User: A phenylalanine sits in a loop at the binding site of YycN, a putative N-acetyltransferase from Gammaproteobacteria. How does this minibinder meet it?

Target: MNFTIIPIREEYIDSYWQALDSVAREQKYLAFLKGPPLEMTRDFVKQNLKGNWPHLIALHEEEVIGWCDISSLDRPVFAHIGSLGIGVRAAFRGLGVGKALLAEALKQAREKGLTRIELTVREHNKTARALYQQFGFVVEGIHKNAVCIDGRYENHLSMALLYA

Starting binder: MKFETFLEALEELAELIDNGDKDEAREAIEEIKENPPNPEPVKKDGPNEEDKSLLAKIFFKIERSEFLEEYADYLEELYEKASKQ

Predicted starting complex, target first:
């Protein structure tokens, strides 16, 4: 399986949104339960690009199959922190796409001068947790009953990576 | 309502979210909903183009962090109003 990691460009925003919507509608991985409005997603991407925040996509045959972004509300006292979002379309999991996205995003975050990268992940998502631990993320907290889907409560973990 | 503009209100909300002040952030967004800045018939109706960027960033932050997710629909509504301006 061949894929390419690139910074997102405007021509790929619609495909990125479709990947985001697809993963969100699985209701297993993201706090999003469906894709956000397309135009709101477009503005989010444009702001990341304008602020030089990492926003990467994985392409297979010109289609976005995964993404990783690190972003901020850009408040001065938190300027050293990035919040990480990542996802891979179901058909393309288990092929190293998430690892490749994460590696490049974290490289760019370090080059940008960020010293703390944080994320949340559903407790049951052992594959993602193992991946994050491989890159040096550590658990900082557990948010019990953080989401309720179809009457079932699930916990989230807060994890962070600190650069020296 | 103490805020004169949506930008002031959204910047305060962003600060409260970043600080992790959950109860205060919830109160702030409820205040915005109940007493929106720039009410009709003032010259400006709702949020504007500058507010759209901050609304999108707040939306992605609250959805990603499980914080204030119950206000996602309201933030979408504000974003759509800003798009009309």
């Amino acid at each position: 399986m061949n894929f390419t990691i690139i910074p997102i460009r405007e021509e790929y925003i619609d495909s990125y949104w479709q990947a985001l919507d697809s993963v969100a509608r699985e209701q297993k991985y993201l706090a999003f339960l469906k894709g956000p409005p397309l135009e709101m997603t477009r503005d989010f991407v444009k702001q990341n690009l304008k602020g030089n925040w990492p926003h990467l996509i994985a392409l297979h045959e010109e289609e976005v199959i995964g993404w990783c972004d690190i972003s901020s509300l850009d408040r001065p006292v938190f300027a050293h922190i990035g919040s990480l979002g990542i996802g891979v379309r179901a058909a393309f999991r288990g092929l190293g796409v998430g690892k490749a996205l994460l590696a490049e995003a974290l490289k760019q975050a370090r080059e940008k001068g960020l010293t703390r990268i944080e994320l949340t992940v559903r407790e049951h998502n052992k594959t993602a947790r193992a991946l994050y631990q491989q890159f040096g993320f550590v658990v900082e907290g557990i948010h019990k009953n953080a989401v309720c889907i179809d009457g079932r409560y699930e916990n989230h973990l807060s994890m962070a990576l600190l650069y020296a | 309502m103490k805020f004169e503009t949506f930008l002031e209100a959204l910047e305060e909300l962003a600060e409260l979210i970043d600080n992790g002040d959950k109860d205060e952030a919830r109160e702030a967004i409820e205040e915005i909903k109940e007493n929106p800045p720039n009410p009709e018939p003032v010259k400006k109706d709702g949020p504007n183009e500058e507010d759209k960027s901050l609304l999108a960033k707040i939306f992605f932050k609250i959805e990603r962090s499980e914080f204030l997710e119950e206000y996602a629909d309201y933030l979408e509504e504000l974003y759509e109003k800003a798009s009309k301006q």

Advisor: The binder's third helix lies against that residue, Phe32, and the target's Pro36 and Met40. All structures and binding effects here are computed from a predicted interface, not measured.

User: What happens with the binder substitutions Phe59 to Leu and Tyr79 to Phe?

Advisor: Predicted affinity decreases sharply, and no reliable pose emerges. Phe59 covers the target's Phe32, Pro36 and Met40, while Tyr79 hydrogen-bonds to its Asp43 and Glu39 backbone. Leucine offers less surface and phenylalanine lacks the hydroxyl, so either could matter.

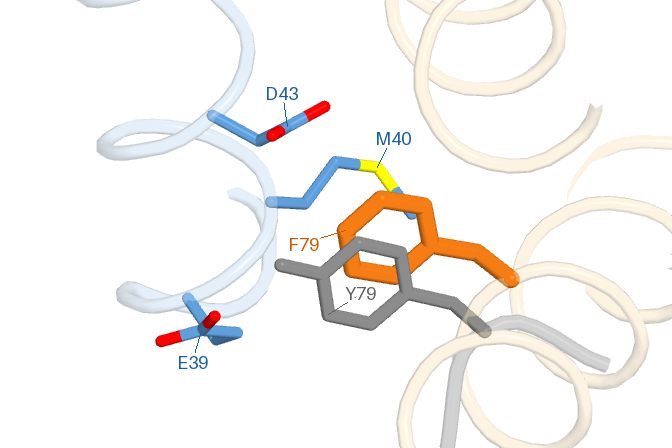
Tyr79 to Phe beside target Glu39, Met40 and Asp43, with the old side chain gray, the new orange and the target blue. Each close-up shows one of several predicted models, with close polar atoms joined by dashes; some don't hold up in repeat predictions, and the text doesn't count them.

User: Ile17 to Glu and Phe60 to Leu?

Advisor: These are predicted to diminish binding greatly, leaving the placement uncertain. Glutamate puts charge where Ile17 meets the target's Leu73. Leucine may underfill the space Phe60 occupies among target Phe32, Pro36, Met40, Thr41 and Phe44.

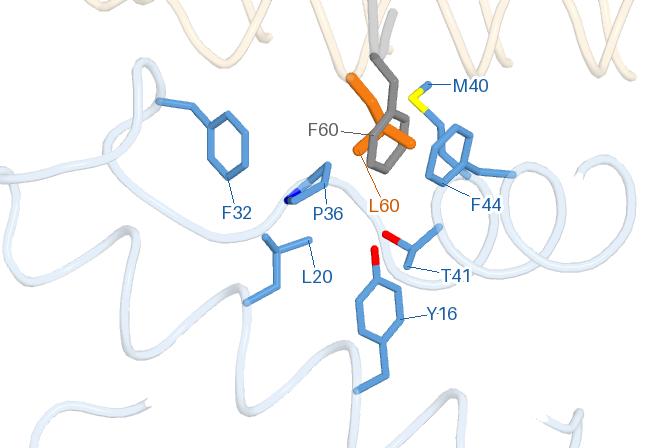
Phe60 to Leu among target Phe32, Met40 and Phe44.

User: Asp18 to Gly, Phe60 to Leu, Glu76 to Leu and Tyr79 to Leu?

Advisor: Predicted affinity decreases steeply, without a dependable pose. Two aromatic rings go, glycine removes the side chain touching target Leu73, Arg75 and Phe78, and the residue beside target Pro37 changes. Their effects cannot be separated.

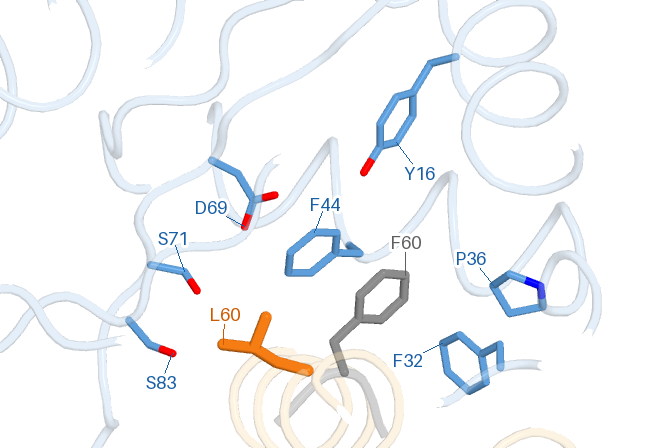
Phe60 to Leu near target Phe32, Pro36 and Phe44.

User: Phe59 to Leu with Arg64 to Met?

Advisor: The pair is predicted to diminish binding severely, and docking becomes uncertain. Besides the lost ring, methionine cannot reproduce Arg64's salt bridge to target Asp69 or its hydrogen bonds to Ser71 and Thr120.

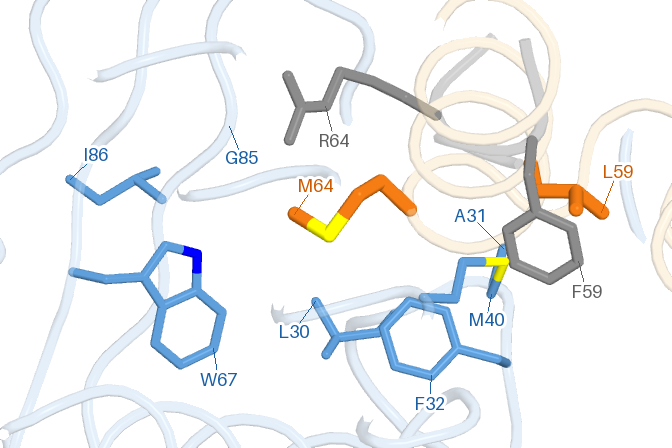
Arg64 to Met and Phe59 to Leu with target Phe32, Met40 and Gly85.

User: Ser53 to Ala and Leu75 to Pro?

Advisor: Predicted affinity decreases greatly, with no trustworthy pose. Alanine cannot keep Ser53's hydrogen bond to target Gln47. Leu75 only grazes target Met40, but proline may disrupt the binder's fourth helix. The starting sequence remains the working design.

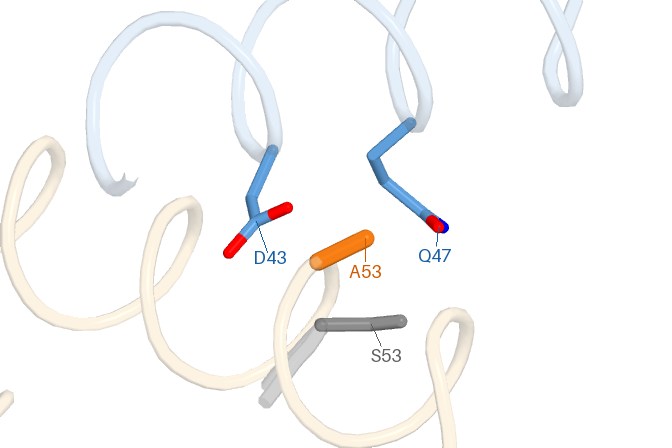
Ser53 to Ala near target Asp43 and Gln47.

User: Asn19 to Ser, Glu66 to Pro, Glu76 to Ala and Ser83 to Glu?

Advisor: This round is predicted to boost binding, and all four enter the working design. Pro66 keeps contact with target Thr120 and reaches His143, perhaps stiffening the binder's loop. The hydrogen bond to target His156 passes from position 66 to the binder's Glu69, which also gains Ala31 and Val147. Ser19 and Ala76 retain target Phe78 and Pro37 respectively, and Glu83 reaches target Glu39. The credit belongs to the set.

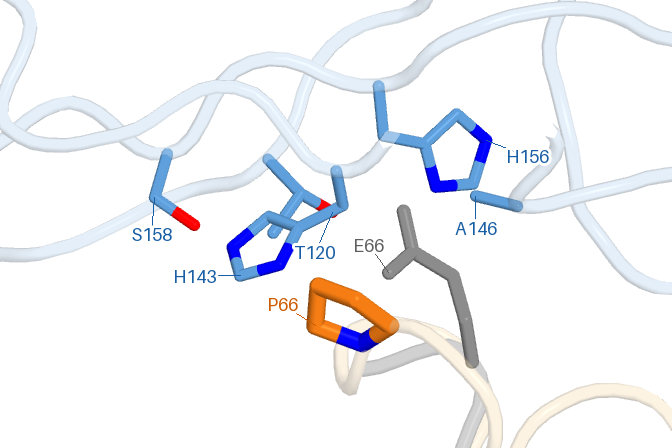
Glu66 to Pro beside target Thr120, His143 and His156.

User: Glu11 to Leu, Asp18 to Thr, Phe60 to Tyr and Phe67 to Tyr?

Advisor: Predicted affinity decreases, so these are dropped. Tyr60 adds contact with target Leu20 and a hydrogen bond to Thr41. However, Thr18 gives up target Leu73 and Phe78, keeping a backbone hydrogen bond with Arg75, while Tyr67 loses His143 and Leu11 has no steady partner. The binder's Arg64 and Tyr79 also lose bonds to the target backbone, suggesting a shifted fit.

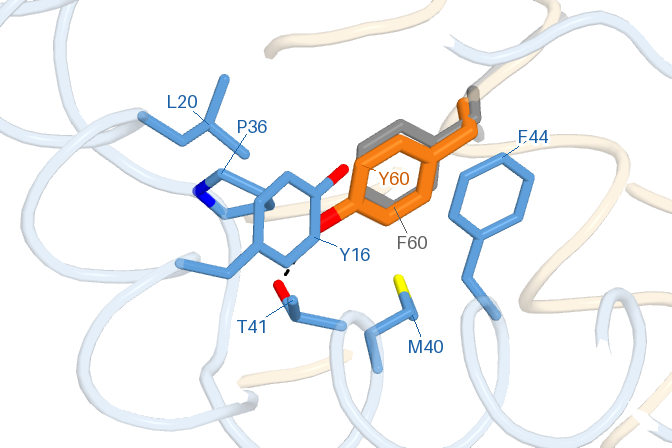
Phe60 to Tyr near target Leu20, Thr41 and Phe44.

User: Glu11 to Asp, Phe59 to Leu, Leu75 to Phe and Tyr79 to Leu?

Advisor: They are predicted to diminish binding drastically, with no convincing placement. Positions 11 and 75 have only marginal contacts, so losing both rings around target Met40 is a plausible, unisolated cause.

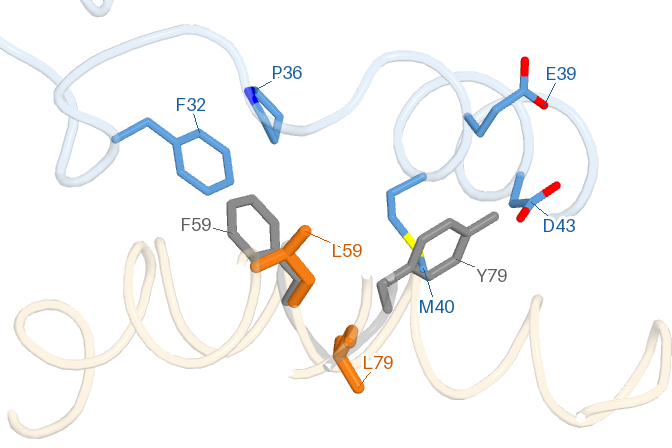
Phe59 to Leu and Tyr79 to Leu around target Phe32, Met40 and Asp43.

User: Glu15 to Ile, Ile58 to Lys, Phe60 to Leu and Tyr79 to Phe?

Advisor: Predicted affinity decreases heavily, and the pose is unresolved. These remove Glu15's salt bridge to target Arg75, Phe60's ring and Tyr79's hydroxyl, while adding charge near target Leu73. Any could contribute.

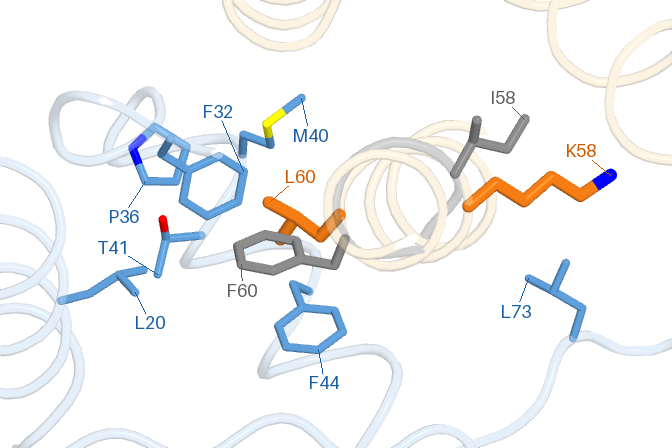
Phe60 to Leu and Ile58 to Lys with target Phe44 and Leu73.

User: Lys61 to Arg and Glu63 to Thr?

Advisor: Predicted affinity increases, and both join the working design. Thr63 keeps target Phe32 and adds Ala31; a small, uncharged side chain may suit that nonpolar loop better. Arg61 stays against target Leu73 but loses the salt bridge to Glu118. The binder's Glu15 also loses its bridge to Arg75, which Ala14 now touches, so the gain comes despite lost charge pairs.

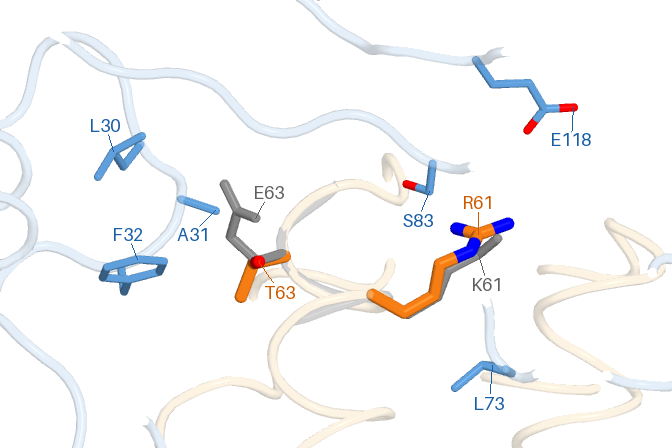
Lys61 to Arg and Glu63 to Thr with target Ala31, Phe32, Leu73 and Glu118.

User: Ala14 to Arg, Ser19 to Glu, Leu54 to Phe and Phe59 to Leu?

Advisor: This set is predicted to diminish binding markedly, leaving no credible pose. Arg14 may crowd target Leu73 and repel Arg75, Glu19 brings charge beside Phe78, and Phe59's ring goes again. Leu54 has no steady target contact to lose.

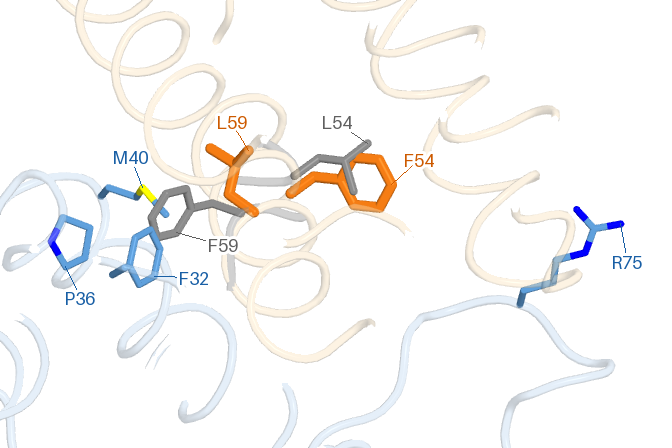
Phe59 to Leu and Leu54 to Phe with target Phe32, Met40 and Arg75.

User: Ile58 to Lys and Arg64 to Gln?

Advisor: Predicted affinity decreases sharply, and the placement is unreliable. Arg64 pairs with target Asp69, hydrogen-bonds to the target's Ser83 backbone and touches Leu84. Shorter, neutral glutamine cannot form that salt bridge, though Lys58 could also disturb the binder's helix packing.

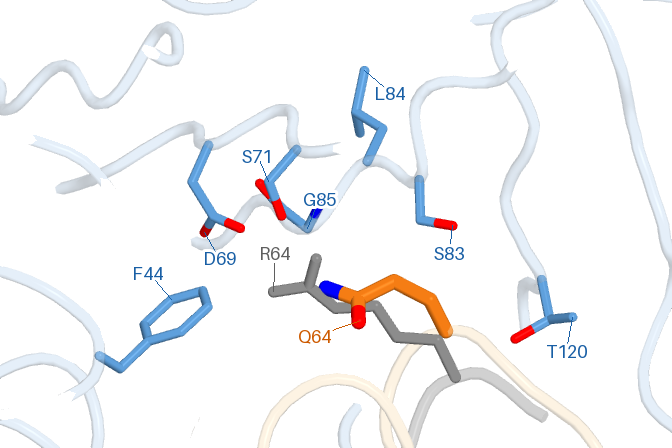
Arg64 to Gln near target Asp69, Ser83 and Leu84.

User: Phe67 to Glu and Ala82 to Leu?

Advisor: These are predicted to boost binding, and the working design takes both. Glu67 replaces a packing contact with a hydrogen bond to target His143, and the binder's Glu15 regains its salt bridge to Arg75. Leu82 has no steady target partner, so contacts do not explain any part it plays.

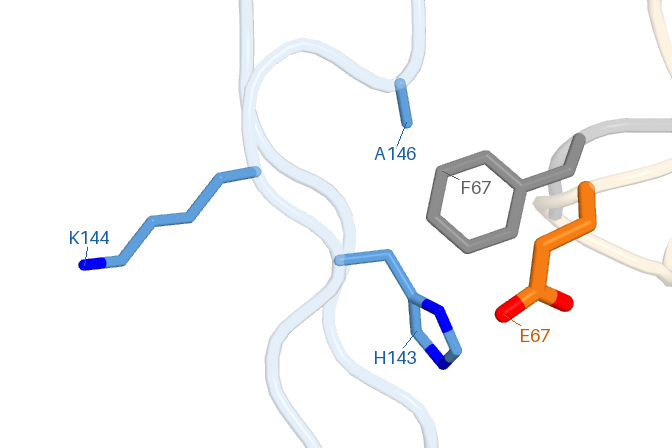
Phe67 to Glu beside target His143, Lys144 and Ala146.

User: Ala14 to Asp, Ser19 to Thr, Phe59 to Arg and Glu69 to Lys?

Advisor: Predicted affinity decreases greatly, with no dependable pose. Asp14 and Arg59 bring charge to nonpolar contacts at target Leu73 and Phe32 respectively, and Lys69 probably forfeits the hydrogen bond to His156. Thr19, beside target Phe78, is chemically milder.

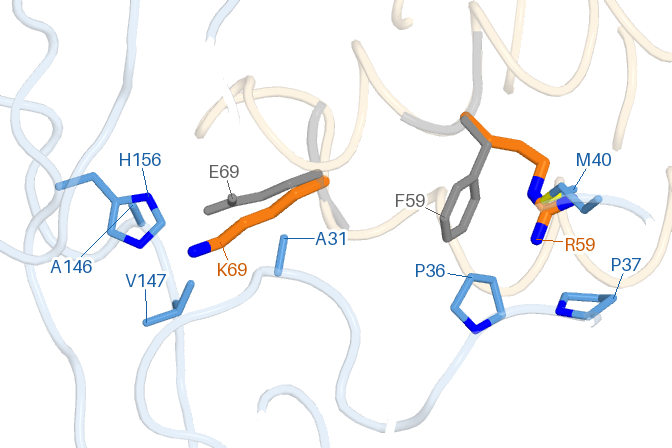
Phe59 to Arg and Glu69 to Lys, laid onto the earlier design's pose, near target Pro36, Met40 and His156.

User: Ser53 to Glu and Glu80 to Lys?

Advisor: Predicted affinity is essentially unchanged, so neither is kept. Glu53 adds a hydrogen bond to target Gln47, which Ser53 now merely touches, and Lys80 preserves the contact with Pro37.

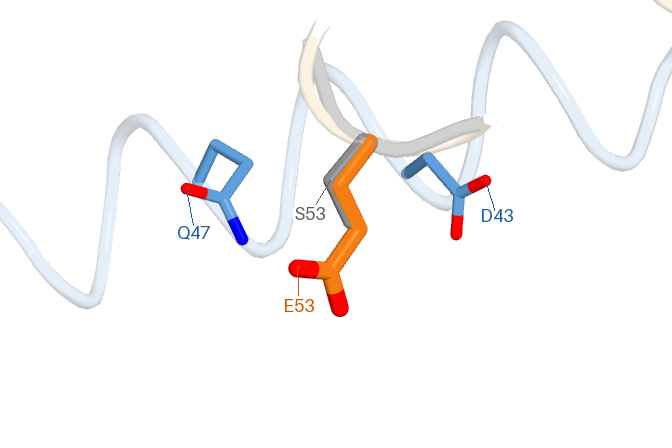
Ser53 to Glu near target Asp43 and Gln47.

User: Glu80 to Lys with Lys84 to Glu?

Advisor: Predicted affinity holds about level, and the working design stands. Position 80 touches target Pro37 with either charge, and position 84 has no steady partner either way.

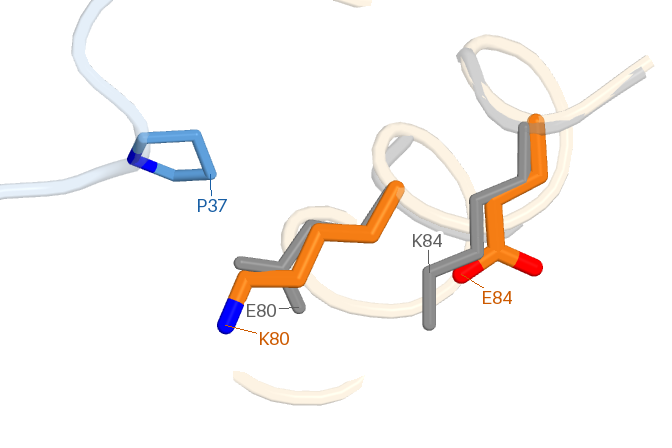
Glu80 to Lys and Lys84 to Glu with target Pro37.

User: Which design comes out best?

Advisor: The working design, with Ser19, Arg61, Thr63, Pro66, Glu67, Ala76, Leu82 and Glu83. Its interface is confidently modelled, and its predicted binding is far better than the start's.

Final binder: MKFETFLEALEELAELIDSGDKDEAREAIEEIKENPPNPEPVKKDGPNEEDKSLLAKIFFRITRSPELEEYADYLAELYEKLEKQ

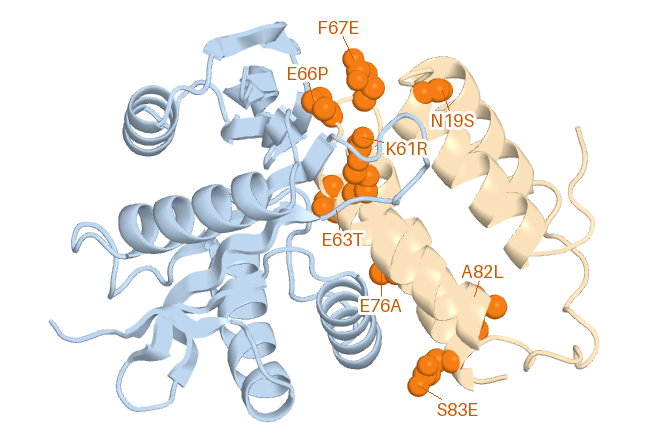
The final complex, with the target pale blue, the binder pale orange and side chains differing from the start as orange spheres.

User: What does this target want from a binder?

Advisor: The predictions favor phenylalanines at binder positions 59 and 60 against the target's nonpolar patch of Phe32, Pro36, Met40 and Phe44. They also favor Tyr79 for hydrogen bonds to target Glu39 and Asp43, and Arg64 opposite target Asp69. Around these, they favor small Thr63 by the target's Ala31, and Pro66, Glu67 and Glu69 by its His143 and His156. Position 80 appears to accept either charge.

They disfavor shrinking the aromatic side chains, neutralizing position 64, adding charge at binder positions 14, 17 or 58 near target Leu73, and placing proline within the fourth helix. Every substitution comes in combination, so each individual preference remains an inference.